Redesigning a minibinder for a CBS domain-containing protein

The target is a CBS domain-containing protein from Acidobacteriota, possibly just one domain of it: MPAIATWWTKSKSNSKRKTTSQEGAVKVREVMSQNPACCTPTDSAQTVAGIMRDRNVGAVPVVADQRSHTLIGMITDRDFCCAVVADGLDPKKTTIEKFISMNPISCREGENIEKCERLMQYHQVRRIPVVDSDDKVIGIVSQADLALHDRPERVSKTVAEISKADRRPSIAA

The starting binder has 66 residues: MLIIEVENSLARALLRVLRALKNGEPVEVRIRSPKSGRLRAFLFDPDQPRTAAEIWQQLRDFRYNG

Modelled complex:
Amino acid sequence: MPAIATWWTKSKSNSKRKTTSQEGAVKVREVMSQNPACCTPTDSAQTVAGIMRDRNVGAVPVVADQRSHTLIGMITDRDFCCAVVADGLDPKKTTIEKFISMNPISCREGENIEKCERLMQYHQVRRIPVVDSDDKVIGIVSQADLALHDRPERVSKTVAEISKADRRPSIAA
Amino acid sequence: MLIIEVENSLARALLRVLRALKNGEPVEVRIRSPKSGRLRAFLFDPDQPRTAAEIWQQLRDFRYNG
Repeated sequence: MPAIATWWTKSKSNSKRKTTSQEGAVKVREVMSQNPACCTPTDSAQTVAGIMRDRNVGAVPVVADQRSHTLIGMITDRDFCCAVVADGLDPKKTTIEKFISMNPISCREGENIEKCERLMQYHQVRRIPVVDSDDKVIGIVSQADLALHDRPERVSKTVAEISKADRRPSIAA
Repeated sequence: MLIIEVENSLARALLRVLRALKNGEPVEVRIRSPKSGRLRAFLFDPDQPRTAAEIWQQLRDFRYNG
């Protein structure tokens, strides 16, 4: 009987460390943009480039279809430059199927934002899709989203409030 | 076992594969490479889970590079 109790105790110790590391952590769902524009493999390069222009983004998640939103990859403005424009392809007649990134990088909504920061640095990307337990795209995190939240402990609630006011020009002006 | 012969749409085939695996049904996908003319079958087992991205990458790679 003693051996069983020994394994039990070791398990509890590991749980303590995880609980401590989660305290005060900012979660991905707290900073992510919800309901990002997504595309499918059969969309034309022109359609997806339009999404990028209209949403002011350089990367769009690719989903299996718009109803399921199951993540299968990403496509970037560099993919268009390097494959569509450089090869002189007609963007209206070229689907994105060939150019979808092979290694989709994603985060989960309950993860710590530090993980997304590391993924962005390691893979040199500025946007990471957020998926649920079924790999459905539910959000996207940008480098800008993380920069806005890197300063909450400066505290300065006052400093943050001043910064927000500077971004919103006064009606009296 | 579901057998899917990919004709025009790899994306439609993927959706059928994902639906079948979610329902616990094994799936065989038959793809002809336009480049080589070769025909290949891929077996997906619901007891060996793979993400949609992994399945997509395998099928797309054969279609364009096989």

The site is mostly loops, arranged around the target's strand residue Ile72. The binder's first helix sets Ala11 against target Pro41, Leu14 against Ile72, and Leu15 against Ala64 and Asp65. On its second helix, Ala53 touches Ile72 and Pro104, and Trp56 lies across Pro41, Ile72, Glu97 and Ile100. Further along, binder Gln57, Arg60 and Tyr64 make hydrogen bonds to the target's stretch from Glu97 to Met102.

All structures and binding outcomes here are computed, not measured. Each step changes the baseline, meaning the best design so far, and is compared with it.

1. With Ala11His and Ala53Gln, the binder's predicted hold on the target loosens, and the starting design stays the baseline. Both alanines sit against nonpolar target side chains, Ala11 on Pro41 and Ala53 on Ile72 and Pro104, and both replacements are larger and more polar. The variant has no reliable docked position, however, so there are no new contacts to explain the loss.

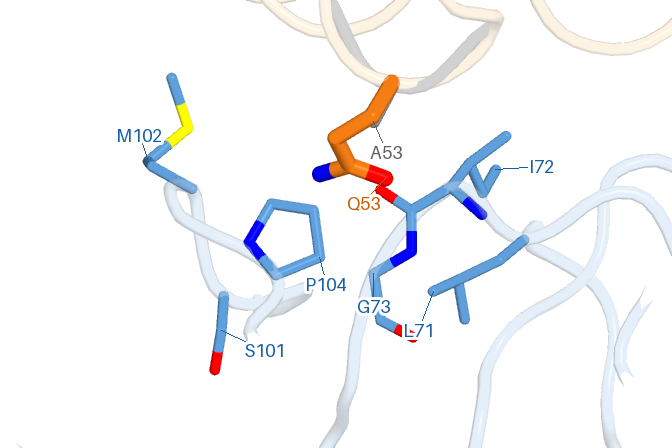
Ala53Gln, overlaid on the earlier design's pose near target Ile72, Met102 and Pro104, with the old side chain gray, the new one orange and target residues blue. Each close-up shows one of several predicted models, with close polar atoms joined by dashes; the text goes by what most predictions agree on, which may be fewer bonds.

2. Against the baseline, the Ala11His, Leu18Arg and Gly66Asn variant wins on predicted affinity, and all three changes are carried forward. His11 keeps target Pro41 and also reaches Ala64, so histidine can fit here. Leu18 only grazed Ala64, whereas Arg18 forms a salt bridge with target Asp135 and a hydrogen bond to the backbone of Asp134. Binder Lys22 now pairs with Asp134, and Ala52 rests on Asp135, bonding to it through its own backbone. Asn66, like the glycine, makes no lasting contact. Engaging this acidic loop probably outweighs Leu14 leaving Ile72 and Leu15 leaving Asp65, though no change is tested alone.

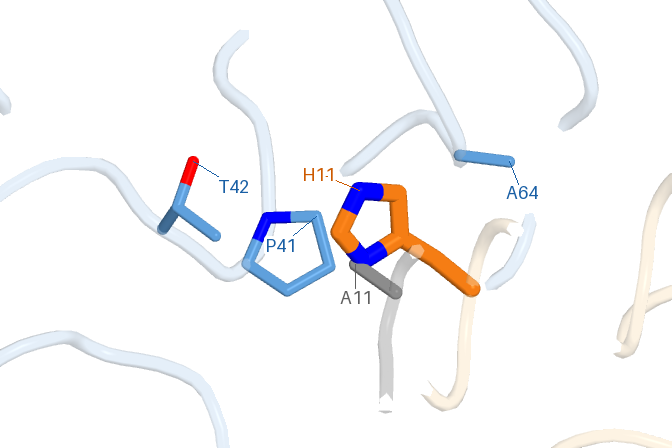
Ala11His beside target Pro41, Thr42 and Ala64.

3. The modeled complex suggests that Leu15Trp with Ala53Trp greatly loosens binding relative to the baseline. Leu15 rested on target Ala64, and Ala53 on Ile72 and Pro104. Two bulky indoles may be more than these close contacts can accommodate, but the model finds no convincing placement in which to check.

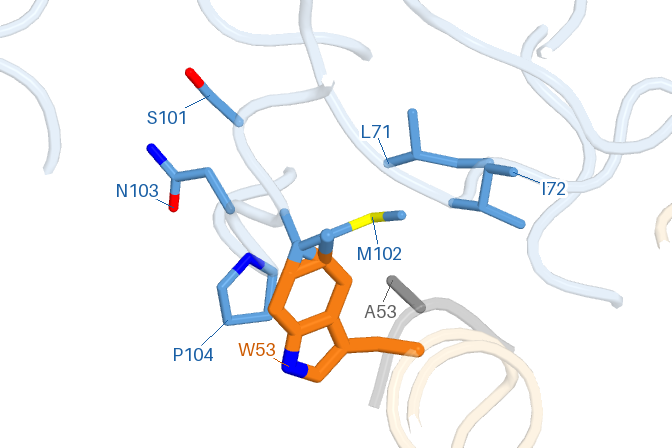
Ala53Trp among target Leu71, Ile72, Met102 and Pro104.

4. With Leu15Arg, Thr51Tyr and Gln57Ser, the predicted hold is much weaker, and the docking is again uncertain. Arginine puts a charge where leucine met target Ala64, and tyrosine adds bulk to a loop position that only brushed Asp135. Serine is probably too short to cover Met102 as the glutamine did. Any of these could contribute.

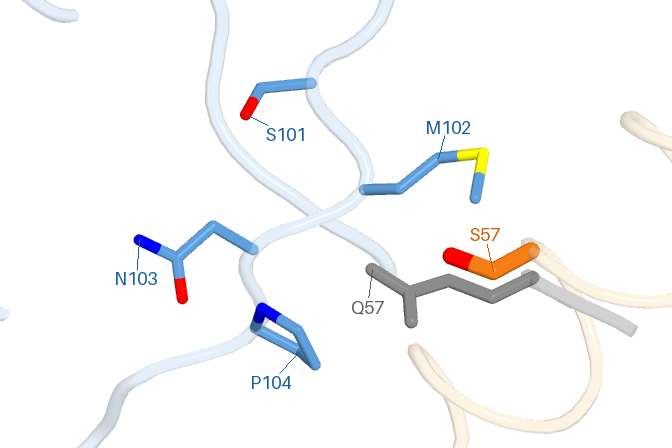
Gln57Ser near target Met102 and Pro104.

5. Against the baseline, the Trp56Val and Asp61Met variant loses heavily on computed affinity, with no dependable binding mode. Asp61 was marginal, just reaching target Met102, but Trp56 spanned Pro41, Ile72, Glu97 and Ile100. A small branched side chain can hardly fill that space, which makes valine the likelier cause.

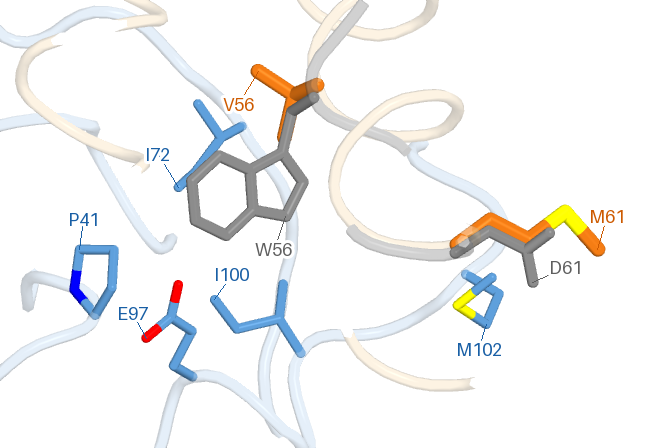
Trp56Val and Asp61Met, overlaid on the earlier pose, with target Pro41, Ile72, Glu97, Ile100 and Met102.

6. Modeling suggests that Ala52Gln, Arg60Gly and Tyr64Leu together loosen binding sharply, leaving no clear pose. Glycine has no side chain to replace Arg60's hydrogen bond to the target's Lys98 backbone, and it tends to destabilize a helix. Leucine removes the ring that lay on Glu97 and Lys98, while glutamine may crowd Ala52's approach to Asp135.

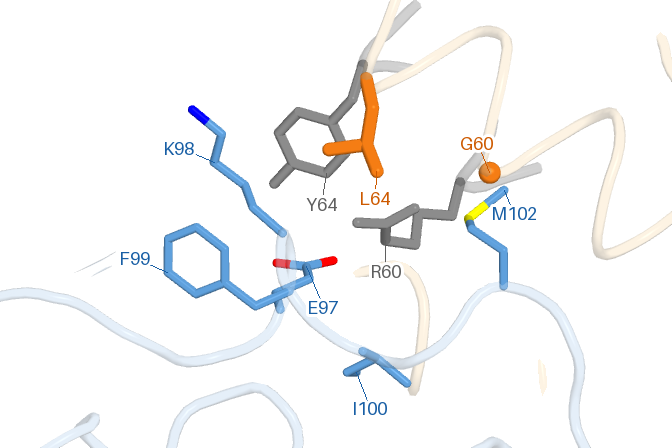
Arg60Gly and Tyr64Leu, overlaid on the earlier pose, beside target Glu97, Lys98 and Met102.

7. With Leu15Val and Lys22Met, the predicted grip slackens greatly, and the binder cannot be placed with confidence. Methionine cannot make Lys22's salt bridge to target Asp134. Valine is shorter than leucine and less suited to a helix, so the contact with Ala64 may suffer too.

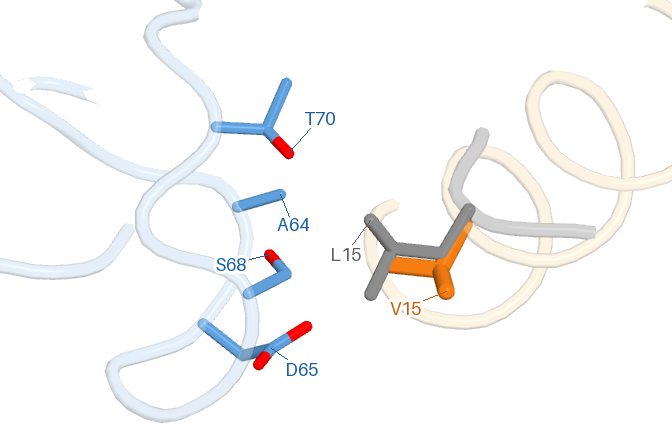
Leu15Val near target Ala64, Asp65, Ser68 and Thr70.

8. The His11Leu and Trp56Phe variant falls far behind the baseline on predicted affinity. His11 touched target Pro41 and Ala64, and Trp56 covered the neighboring patch around Ile72 and Ile100. Both replacements are hydrophobic, but neither keeps a hydrogen-bonding group. Without a trustworthy pose, I cannot tell whether polarity or shape matters.

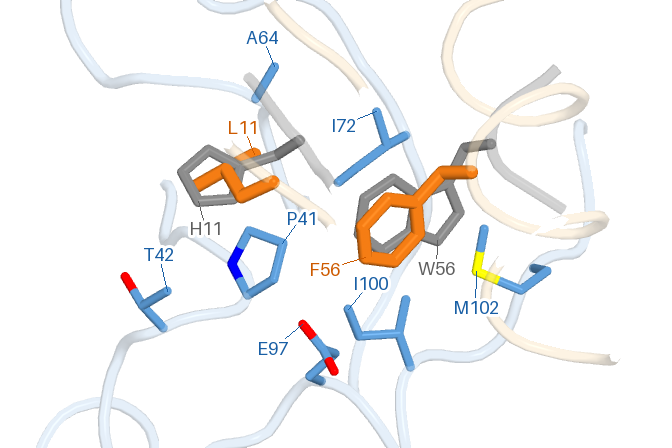
Trp56Phe and His11Leu with target Pro41, Ala64, Ile72 and Ile100.

9. The model suggests that Pro34Lys with Gln57Thr tightens binding, and this becomes the baseline. Position 34 is in a binder loop and makes no stable target contact before or after. Thr57 gives up glutamine's hydrogen bond to the target's Met102 backbone but still leans on that residue. Meanwhile, binder Ala53 gains a backbone-to-backbone hydrogen bond with Leu71, and Asp61 settles against Met102. The compact threonine may let the helix seat better, although an indirect effect of Lys34 remains possible.

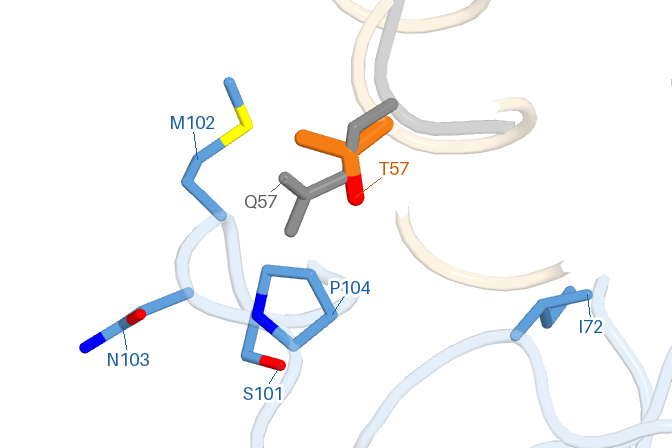
Gln57Thr beside target Ile72, Met102 and Pro104.

10. With His11Leu, Thr57Gln and Arg60His, the predicted hold loosens considerably. Locally, little looks amiss. Leu11 adds target Pro41 and Thr42 to Ala64, and Gln57 recovers its bond to Met102. His60 bonds to the backbone of Glu97 and Lys98 and touches Met102, where arginine bonded to Glu97 and Ile100. Binder Leu10 also gains Glu97. But Leu15 leaves Ala64, and Arg18 loses its bond to the Asp134 backbone and its packing on Asp135. Those losses along the first helix may explain the result, and Leu11 has now appeared in two losing variants.

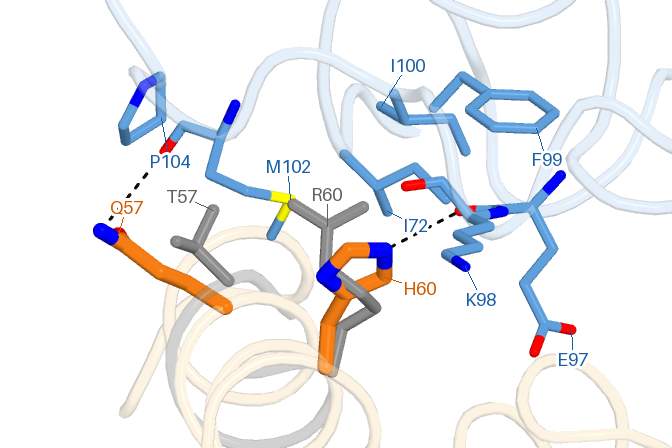
Arg60His and Thr57Gln along target Glu97, Lys98, Ile100 and Met102.

11. Against the baseline, the Glu54Trp and Trp56Met variant loses badly on modeled affinity and has no well-defined pose. Glu54 only skimmed target Pro104, so tryptophan there has no obvious pocket to fill. Methionine at 56 is hydrophobic but flexible, and probably a poor substitute for a flat ring over Ile72 and Ile100.

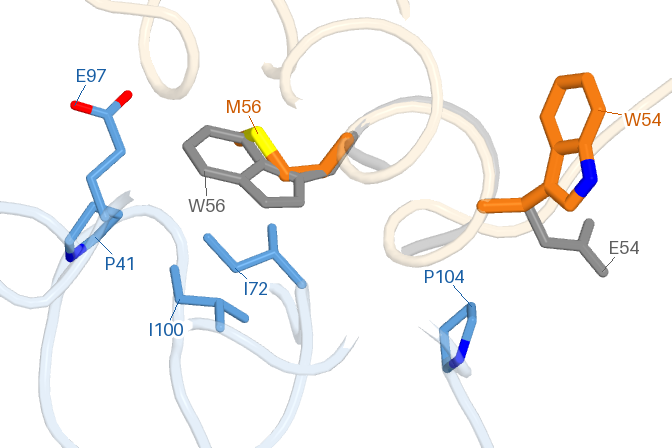
Glu54Trp and Trp56Met, overlaid on the earlier pose, with target Pro41, Ile72, Ile100 and Pro104.

12. The computed complex suggests that Leu10Val, Leu14Pro and Leu15Tyr weaken binding severely, and its geometry is unreliable. Leu10 was at the fringe of target Glu97, Leu14 at the fringe of Ala64 and Ile72, and Leu15 on Ala64. Proline lacks the backbone NH a helix needs, so it may distort the first helix, although the other two changes could also contribute.

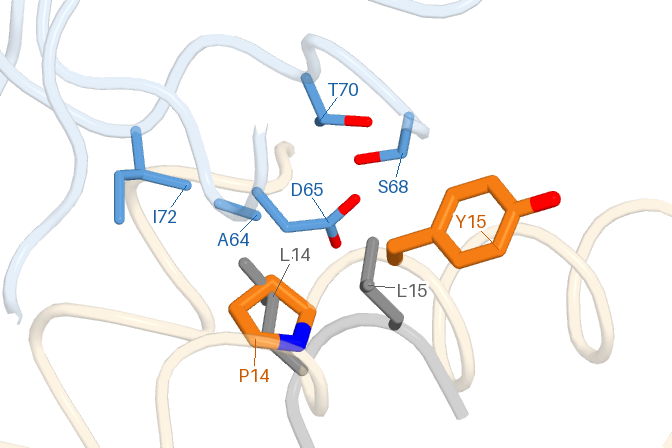
Leu15Tyr and Leu14Pro near target Ala64, Asp65, Thr70 and Ile72.

13. With Arg50Lys, Thr51Ser and Ala53Gln, the predicted hold is essentially unchanged, and the baseline stays. Position 50 remains out of steady contact, and Ser51 skims target Asp135 much as threonine did. Gln53 keeps Ile72 and Pro104, touches Leu71, and trades the backbone hydrogen bond with Leu71 for one to the Ile105 backbone. Binder Arg18 picks up Thr70 and Arg60 picks up Met102, without net benefit. Glutamine thus fits at 53 in this setting, so its size alone is unlikely to explain step 1.

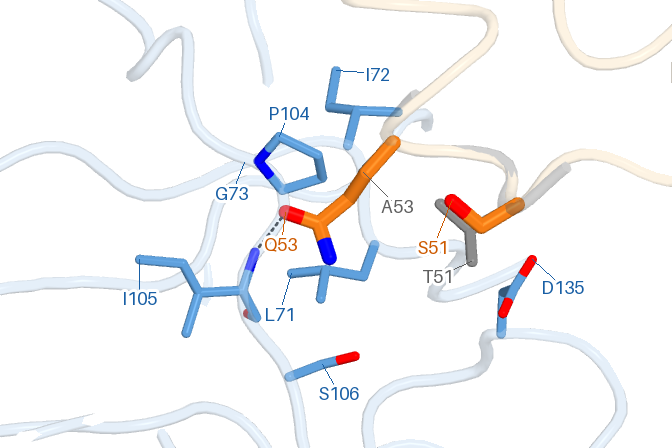
Ala53Gln and Thr51Ser with target Leu71, Ile72, Pro104, Ile105 and Asp135.

14. The Ala52Asn, Glu54Lys and Tyr64Trp variant is far weaker than the baseline in predicted affinity, with no settled position on the target. Asparagine enlarges the residue that sits against target Asp135, lysine reverses a charge near Pro104, and tryptophan changes the ring lying on Glu97 and Lys98. The old contacts do not single out a cause.

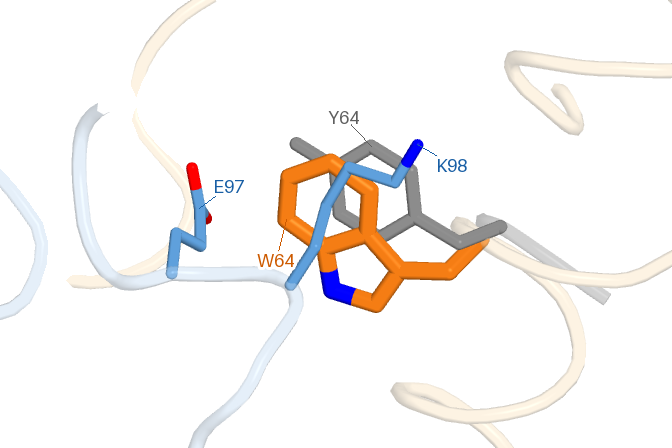
Tyr64Trp, overlaid on the earlier pose, beside target Glu97 and Lys98.

15. Modeling suggests that Arg18Leu with Ala52Leu loosens binding greatly, and the binder shifts. Leu18 has no lasting contact where arginine held target Asp134 and Asp135, and Leu52 leaves Asp135 for Met102 and Pro104. Lys22's salt bridge, Leu15's contact with Ala64 and Ala53's bond to Leu71 all go. New hydrogen bonds from binder Leu10 to Glu97 and His11 to Ala64 do not compensate. The acidic loop appears to anchor the binder's orientation.

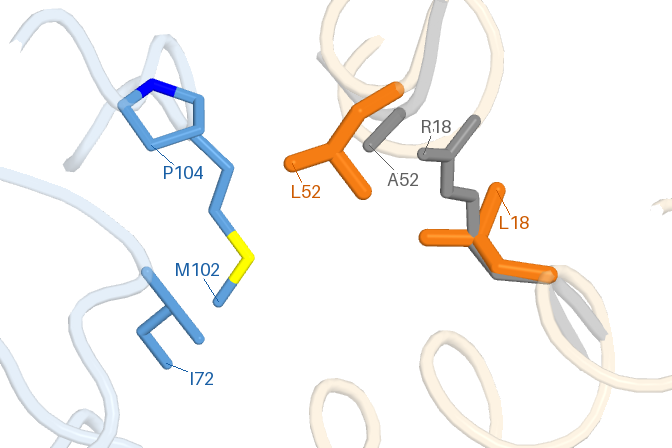
Ala52Leu and Arg18Leu, with the old binder overlaid on the new pose, and target Ile72, Met102 and Pro104.

16. With Trp56Tyr and Arg60His, the predicted hold tightens, and both changes are kept. Tyr56 gives up target Pro41 and Glu97 but stays on Ile72 and Ile100. His60 keeps the hydrogen bond to the Glu97 backbone and exchanges arginine's contacts with Ile100 for packing on Lys98 and Met102. Binder Leu14 returns to Ile72, and Glu54 now rests on Pro104. The smaller side chains may let both helices settle more snugly, though their effects cannot be separated. His60 by itself therefore seems an unlikely explanation for step 10.

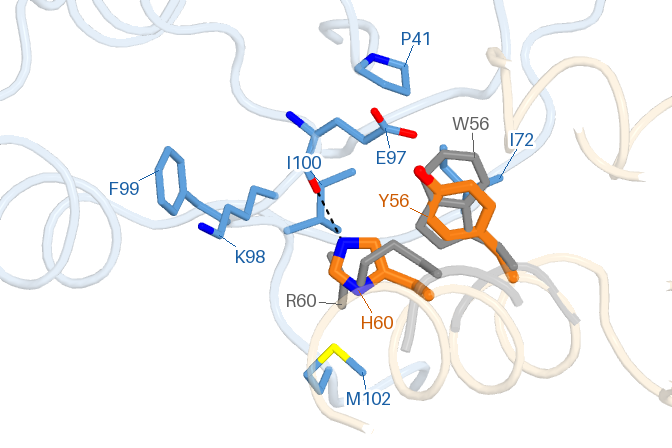
Arg60His and Trp56Tyr with target Ile72, Glu97, Lys98, Ile100 and Met102.

The best design comes from step 16 and carries Ala11His, Leu18Arg, Pro34Lys, Trp56Tyr, Gln57Thr, Arg60His and Gly66Asn. It is predicted to bind far better than the start, with a confidently modeled interface.

Its sequence is: MLIIEVENSLHRALLRVRRALKNGEPVEVRIRSKKSGRLRAFLFDPDQPRTAAEIYTQLHDFRYNN

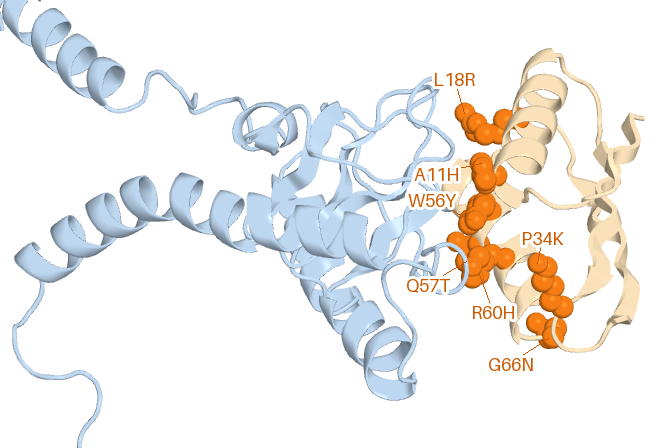
The final complex, with the target pale blue, the binder pale orange and the side chains that differ from the start as orange spheres.

For this target, the predictions favor a nonpolar center held between polar anchors. At the center, they favor an aromatic ring at binder position 56 over target Ile72 and Ile100, with tyrosine in the best design and tryptophan also workable. Around it sit Leu14 on Ile72, Ala53 on Ile72 and Pro104 (glutamine can be tolerated), and a compact Thr57 on Met102 and Pro104. His11 and Leu15 cover the target's Pro41 and Ala64.

On one side, the target's Asp134 and Asp135 call for positive charges at binder positions 18 and 22, with a small alanine at 52 whose backbone can approach. On the other, the loop at Glu97 and Lys98 suits a hydrogen-bond donor at 60, histidine or arginine, and tyrosine at 64.

The predictions disfavor removing those positive charges, enlarging Ala52, replacing Leu15 or Tyr64, and placing leucine at 11, proline at 14, tryptophan at 53, or valine, methionine or phenylalanine at 56. Each of these was tried only alongside other changes, so they are cautions rather than isolated effects.